The target is the biotin carboxyl carrier protein subunit of acetyl-CoA carboxylase from Mammaliicoccus. Its binding site includes the exposed edge of a beta strand, a neighbouring helix and nearby loops.

Target sequence: MSIEKVEQLINLMKTNDIPYIKYKEEQFQVELDLNSHNSEVVQQPKETTKQNTNEESEPKSINAEIIGTFYLQDEETLSNPLVNIGDKVNKGQVVGYIESMKVLNEITSDEDGVIEEIHIDHGEPVEYGQTIFTLK

We start from this 87-residue minibinder: GPPPIRVVFRGPGFEISAHIRPADFARLSAAAAEREFGRILDAISANLVPLAEPSLRSEREYRRLLRILRRTRARLMRAFRRYLRNQ

Here is the predicted structure of the unmutated complex.
Amino acid sequence: MSIEKVEQLINLMKTNDIPYIKYKEEQFQVELDLNSHNSEVVQQPKETTKQNTNEESEPKSINAEIIGTFYLQDEETLSNPLVNIGDKVNKGQVVGYIESMKVLNEITSDEDGVIEEIHIDHGEPVEYGQTIFTLK
Amino acid sequence: GPPPIRVVFRGPGFEISAHIRPADFARLSAAAAEREFGRILDAISANLVPLAEPSLRSEREYRRLLRILRRTRARLMRAFRRYLRNQ
Repeated sequence: MSIEKVEQLINLMKTNDIPYIKYKEEQFQVELDLNSHNSEVVQQPKETTKQNTNEESEPKSINAEIIGTFYLQDEETLSNPLVNIGDKVNKGQVVGYIESMKVLNEITSDEDGVIEEIHIDHGEPVEYGQTIFTLK
Repeated sequence: GPPPIRVVFRGPGFEISAHIRPADFARLSAAAAEREFGRILDAISANLVPLAEPSLRSEREYRRLLRILRRTRARLMRAFRRYLRNQ
């Protein structure tokens, strides 16, 4: 079964000039990369910490107001997520979505701030009241 | 070069993400680029149904998958049109 899925995905990639696919289901995951490393490897792929401390102690959070599946992207999957850690957000700004009963419900920020942490991965379930973002 | 165009389809219990080369659209009119992008999305969807079908438990889950694919396609096409306007 899994070999058949891999062959199907490779054929899809070849016939449509798709250089990269990642397919994931509960008991099977495959990542296929036909040409993404044709260019040089860039050093510094990751940093541990770079933030300076500041005496701002009031935690702000954006919590799930419904149960569902959290998404960080919408119709603009051709670009970066709506927000990343370090982005400034304004009150009323859409920062993500929760899909419940086939409806995407916008998540908006209640306050101005800077995204300090995103606690839930794109595509993960959320429960009512669960913290999704922390702002500073 | 320009960053790849990333597309993601999600359904009950599965996810597929793919990168599409912007160079594939470089010599096309906006209308032709939209048709070609739509063709690629349709190809992904057509392959995704048989990949996911063994994991679907009911006709209701199957119909949900088809609705999700149709909705995702519409959203991606709108995003692609915005992408083309911003080039």

Every structure and binding outcome here comes from a structure prediction model, and none is measured.

At the start, binder Glu15, Ser17 and His19, on strand 2, form backbone hydrogen bonds with target Lys24, Lys22 and Tyr20. The binder's helix 2 lies against the target's helix and covers target Ile18 and Tyr23. Each round makes substitutions in the best binder so far, the template, and is compared with it.

What does A18F, on strand 2, do to the design? Predicted binding is about the same, so the template stays. Binder Ala18 only grazes target Ile18, Tyr20 and Ile21, whereas phenylalanine rests against both isoleucines. But the binder shifts, and its Asn47 loses a hydrogen bond to target Gln8 while its Leu48 leaves target Tyr23. Gains and losses may cancel.

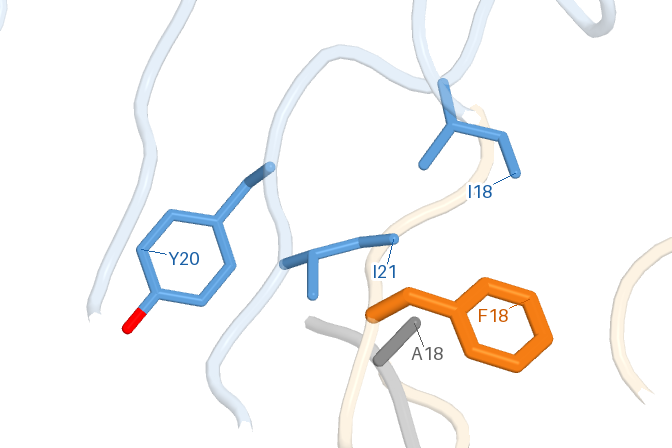
A18F is shown with target Ile18, Tyr20 and Ile21, the old side chain in gray, the new in orange and the target's residues in blue. The close-ups each come from a single predicted structure, whose polar contacts are dashed; the discussion ignores those that don't recur across predictions.

How does S17I, one position along, compare? It is superior by the score and becomes the template. Isoleucine keeps serine's backbone bond to target Lys22 and adds packing against target His122, though the binder moves and its Phe14 leaves target Glu25. The added contact probably helps, as may the preference of beta-branched residues for strands.

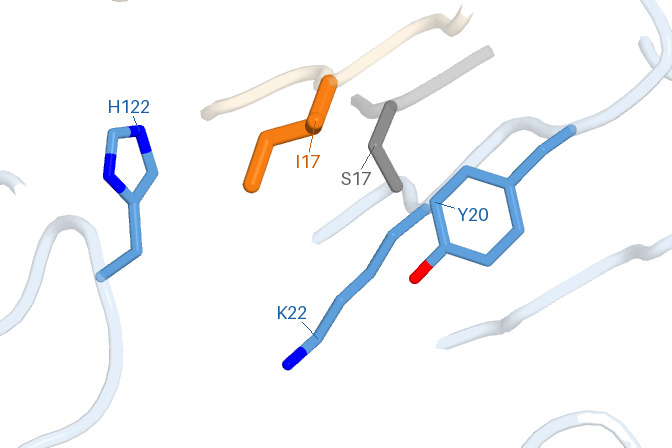
S17I is shown with target Tyr20, Lys22 and His122.

What comes of L76M and F80Y, both in helix 3? The pair is predicted to bind more weakly and is dropped. Binder Leu76 brushes target Glu75 and Leu78, and binder Phe80 packs against that leucine; neither replacement holds a contact. As the pose changes, binder Ile5 and Ala79 also leave target Leu78, and binder Arg21 loses its salt bridge to target Asp17. Uncovering the nonpolar leucine is a plausible cost.

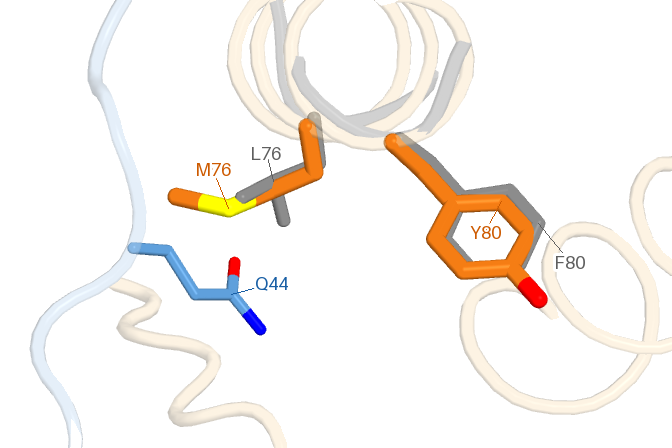
L76M and F80Y appear with target Gln44, the old binder overlaid on the new pose.

Suppose P3L, in a loop, comes with A18W on strand 2? The result is far inferior by the score, and the template stands. Binder Pro3 rests on target Asn80, a contact leucine loses, while tryptophan presses on target Ile18 and Ile21, which alanine hardly reaches. Binder Val7 gains target Leu78, but binder Leu51 leaves target Tyr23 and the salt bridge to target Asp17 breaks. The large ring may disturb nearby packing, though the loss of proline could also matter.

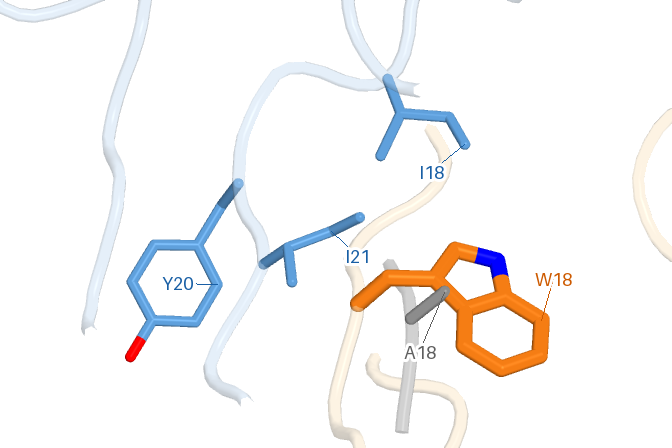
A18W is shown with target Ile18, Tyr20 and Ile21.

What about H19Y on strand 2 with I40W in helix 2? This variant is predicted to bind far more weakly and is set aside. In the template, His19 both pairs with and packs against target Tyr20, and binder Ile40 sits on target Ile18. The variant cannot be placed reliably, so crowding by the larger rings is only a guess.

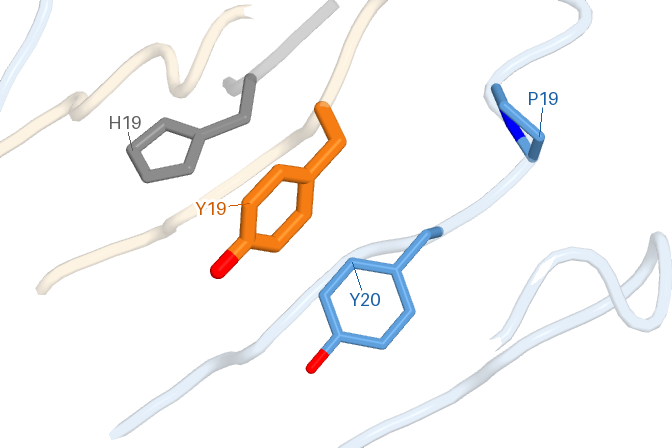
H19Y is shown with target Pro19 and Tyr20.

How do E15S on strand 2 and R75D in helix 3 fare? They are far inferior by the score and are not kept. Binder Glu15 pairs with target Lys24 through its backbone, which serine could in principle do too. Binder Arg75 forms salt bridges with target Glu75 and Glu76, so aspartate might be repelled there. With no dependable pose and neither substitution tested alone, that remains an inference.

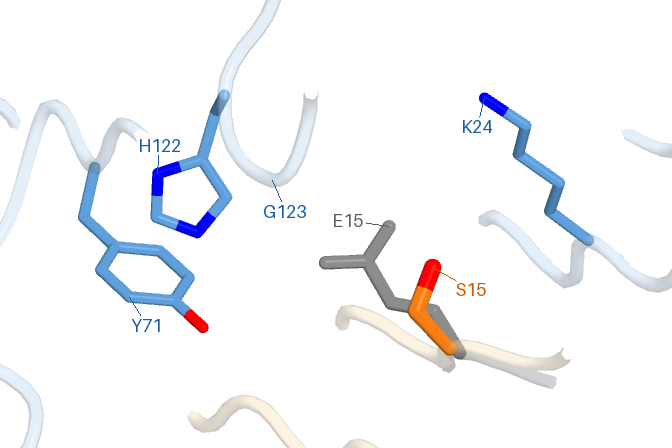
E15S appears with target Lys24, Tyr71 and His122, the variant overlaid on the earlier design's pose.

What does R6N, on strand 1, bring? It is about level by the score, leaving the template unchanged. Binder Arg6 lies against target Pro81; in a shifted pose, asparagine meets target Ser79 and Asn80 and bonds backbone to backbone with target Leu78. Binder Arg21 loses its salt bridge to target Asp17, which may offset those gains.

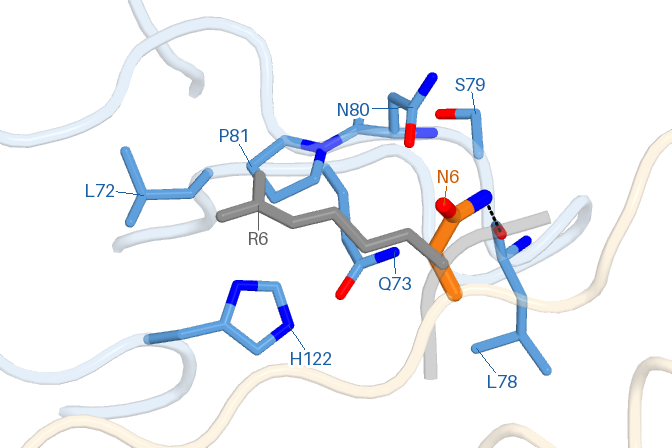
R6N is shown with target Leu78, Ser79, Asn80 and Pro81.

And if F14D on strand 2 accompanies L51M in helix 2? The design is predicted to bind far more weakly, and neither is retained. Binder Phe14 and Leu51 both cover target Tyr23, and the leucine also meets target Lys5, Gln8 and Leu9. No trustworthy pose emerges for the variant. A charge beside this largely nonpolar patch is likely to be costly, but methionine's share is unknown.

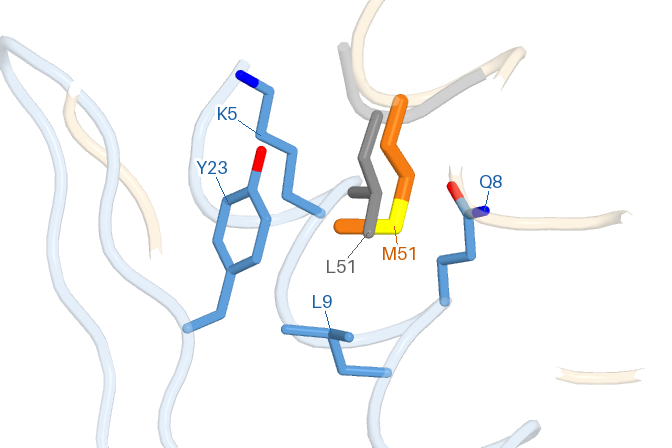
L51M appears with target Lys5, Gln8, Leu9 and Tyr23, the variant overlaid on the earlier design's pose.

Where do R6M on strand 1 and L76A in helix 3 leave us? The pair is inferior by the score, so we keep the template. Binder Arg6 gives up target Pro81, binder Leu76 gives up its light touch on target Glu75 and Leu78, and the binder moves. Neither new residue finds a lasting partner, which may explain the decline.

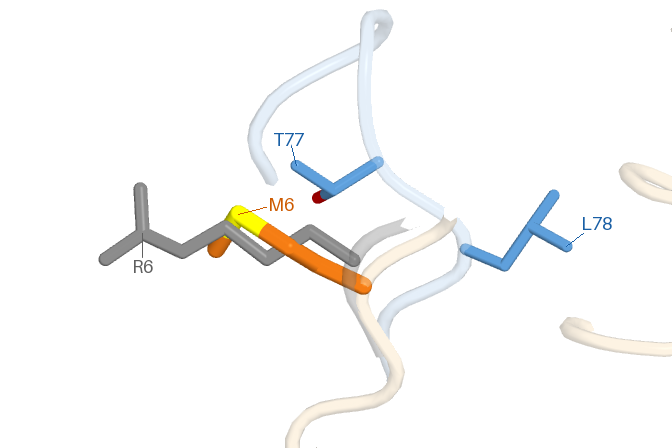
R6M appears with target Thr77 and Leu78, the old binder overlaid on the new pose.

What happens in a round with R6S on strand 1 and R39Q in helix 2? The variant is predicted to bind more weakly and is passed over. Serine replaces the contact with target Pro81 with nothing stable, and glutamine only skims target Asn16, to which binder Arg39 hydrogen bonds. The binder also shifts, taking its Ile5 and Ala79 off target Leu78. Any of these losses could contribute.

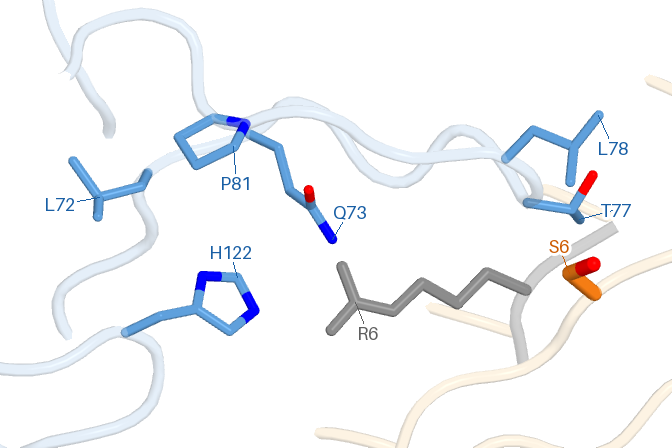
R6S is shown with target Thr77, Leu78 and Pro81.

How about I17E on strand 2 with A79R in helix 3? Predicted binding hardly changes, and the template holds. Glutamate keeps the backbone bond to target Lys22 and packs against target Tyr20 in place of His122. Arginine loses alanine's contacts with target Glu76, Thr77 and Leu78, while binder Phe14 regains target Glu25 in the altered pose. Binder position 17 may need a side chain long enough to pack more than a strictly nonpolar one.

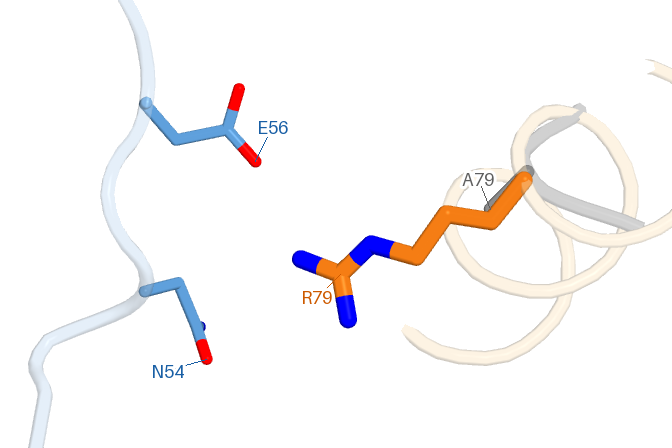
A79R appears with target Asn54 and Glu56, the old binder overlaid on the new pose.

What should we expect of R6E on strand 1 and F14Y on strand 2? Together they are inferior by the score and go no further. Glutamate loses arginine's contact with target Pro81. Where binder Phe14 packs against target Tyr23, tyrosine merely brushes target Tyr23, Lys24 and Glu25, and the displaced binder's Ile5 and Ala79 leave target Leu78. The added hydroxyl may fit poorly, or the charge reversal may be responsible.

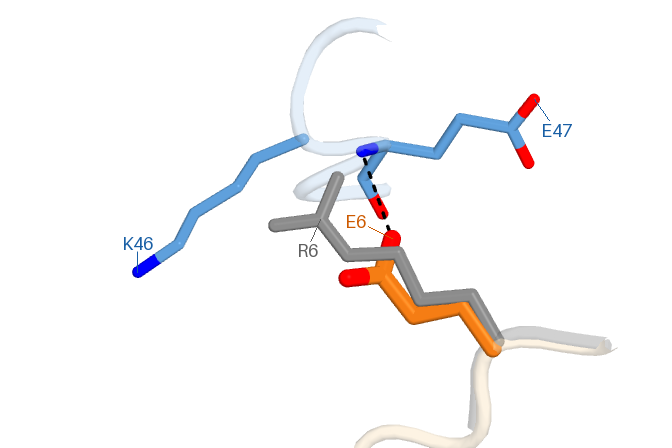
R6E appears with target Lys46 and Glu47, the old binder overlaid on the new pose.

What is the effect of N47E, in helix 2? It roughly ties by the score, so asparagine stays. Binder Asn47 hydrogen bonds to target Gln8 and touches target Leu12; glutamate packs against both without those bonds. The pose adjusts, and binder Asp24 comes to rest on target Asp17. The hydrogen bonds here seem dispensable when packing remains.

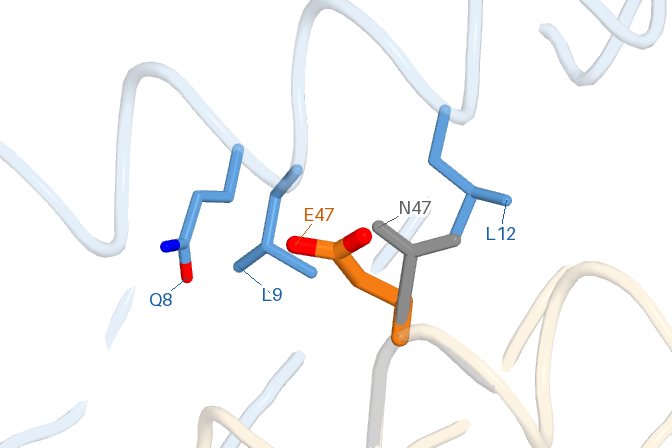
N47E appears with target Gln8, Leu9 and Leu12, the old binder overlaid on the new pose.

And A43Y, a turn away on that helix? It is predicted to bind far more weakly and is discarded. Binder Ala43 just reaches target Leu12 and Asn16. The variant has no reliable placement, but tyrosine probably cannot fit between the helices. A light contact need not mean spare room.

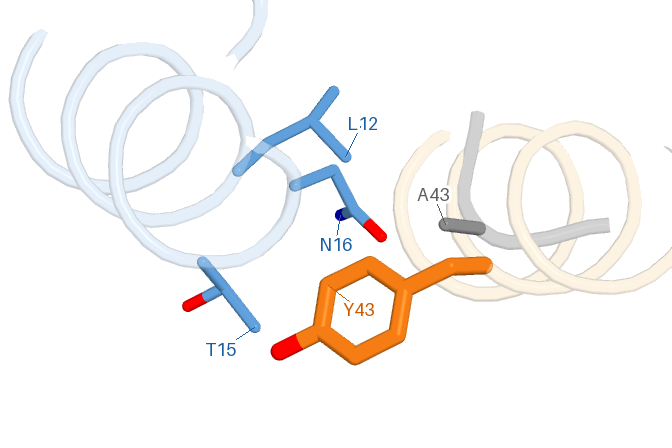
A43Y is shown with target Leu12, Thr15 and Asn16.

What follows from I20L on strand 2 and E36R in helix 2? The pair is predicted to bind more tightly, and both enter the template. Neither old residue holds a target contact, but binder Leu20 now packs against target Ile18 and binder Arg36 forms a salt bridge with target Asp17. That aspartate loses its bridge to binder Arg21, but also the nearby like charge of binder Asp24, while binder Arg39 loses its bond to target Asn16. Better packing and better charge matching may both contribute.

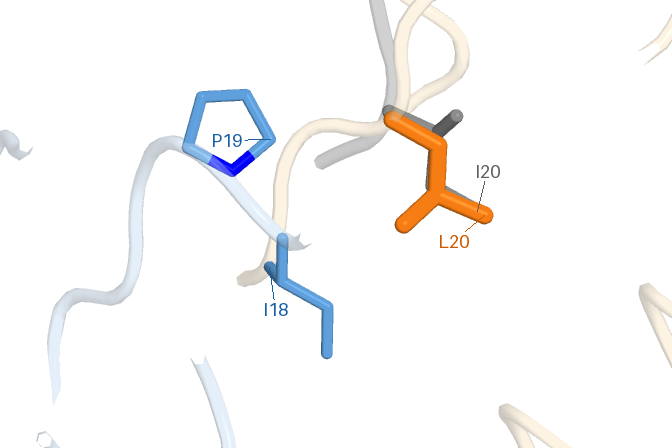
I20L is shown with target Ile18 and Pro19.

How do I5M on strand 1 and L20M on strand 2 compare? They are inferior by the score and are left behind. Binder Met5 loses isoleucine's faint contact with target Leu78, and binder Met20 only grazes target Pro19, where leucine sits against target Ile18. Flexible methionine may hold these nonpolar contacts less well.

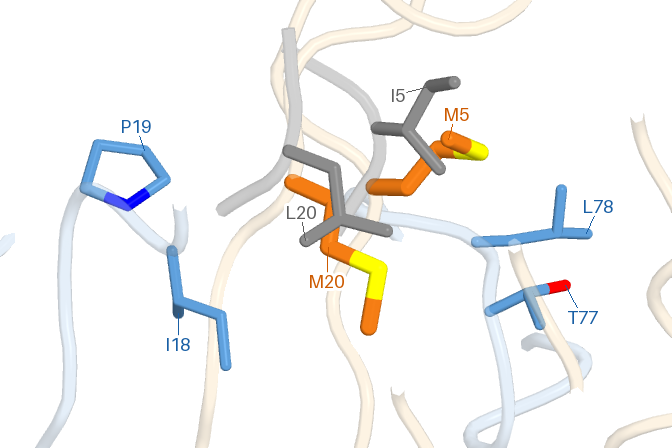
L20M and I5M are shown with target Ile18, Pro19, Thr77 and Leu78.

What does the charge reversal E53R do in helix 2? Predicted binding is much the same, and the template is retained. Neither side chain keeps a contact with the target, consistent with a position outside the interface. A salt bridge appears between binder Arg64 and target Asp121, without evident benefit.

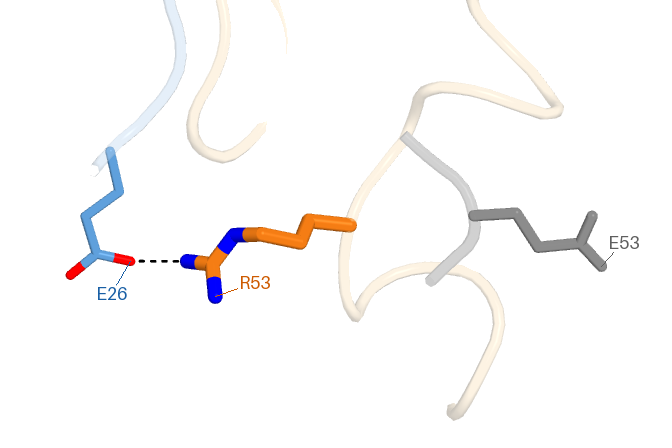
E53R appears with target Glu26, the old binder overlaid on the new pose.

What if R6S on strand 1 is paired with I16L on strand 2? This variant is superior by the score and becomes the template. Binder Ser6 trades arginine's packing against target Pro81 for a backbone bond with target Leu78, and binder Arg21 gains a hydrogen bond to target Asn35. Leucine covers target Ile21 and Tyr23 as isoleucine does, perhaps with a better fit. Since R6S also occurs in an inferior pair, and R6N makes the same backbone bond without a gain, we cannot credit serine alone.

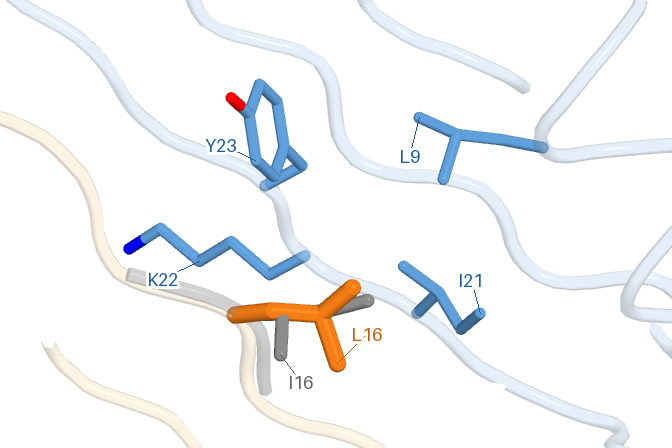
I16L is shown with target Leu9, Ile21, Lys22 and Tyr23.

That template is the best design overall. It carries R6S, I16L, S17I, I20L and E36R, is far superior to the start by the score, and has a confidently predicted interface.

Final sequence: GPPPISVVFRGPGFELIAHLRPADFARLSAAAAERRFGRILDAISANLVPLAEPSLRSEREYRRLLRILRRTRARLMRAFRRYLRNQ

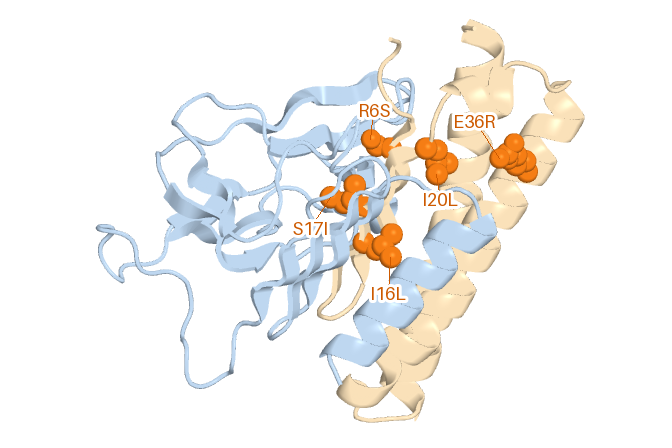
The whole final complex shows the target in pale blue and the binder in pale orange, with side chains that differ from the start as orange spheres.

So what does this target want from a binder? The predictions favor a strand whose positions 15, 17 and 19 pair with the backbone of target Lys24, Lys22 and Tyr20, with a side chain at 17 that can also pack, such as isoleucine. Alongside it, they favor nonpolar cover: binder Phe14, Leu16, Leu48 and Leu51 around target Tyr23, and binder Leu20, Ile40 and Ile44 around target Ile18. Target Leu78 offers another anchor, met by the backbone of binder Ser6 and by binder Ile5, Ala79 and Tyr83. At the acidic rim they favor positive charge, with binder Arg36, Arg71 and Arg82 facing target Asp17, Glu124 and Glu75.

The clearest thing to avoid, by these predictions, is a large ring at binder position 43. Less certainly, because the substitutions come in pairs, they disfavor tryptophan at binder positions 18 and 40, aspartate at 14 and 75, and changes that pull the binder away from target Leu78.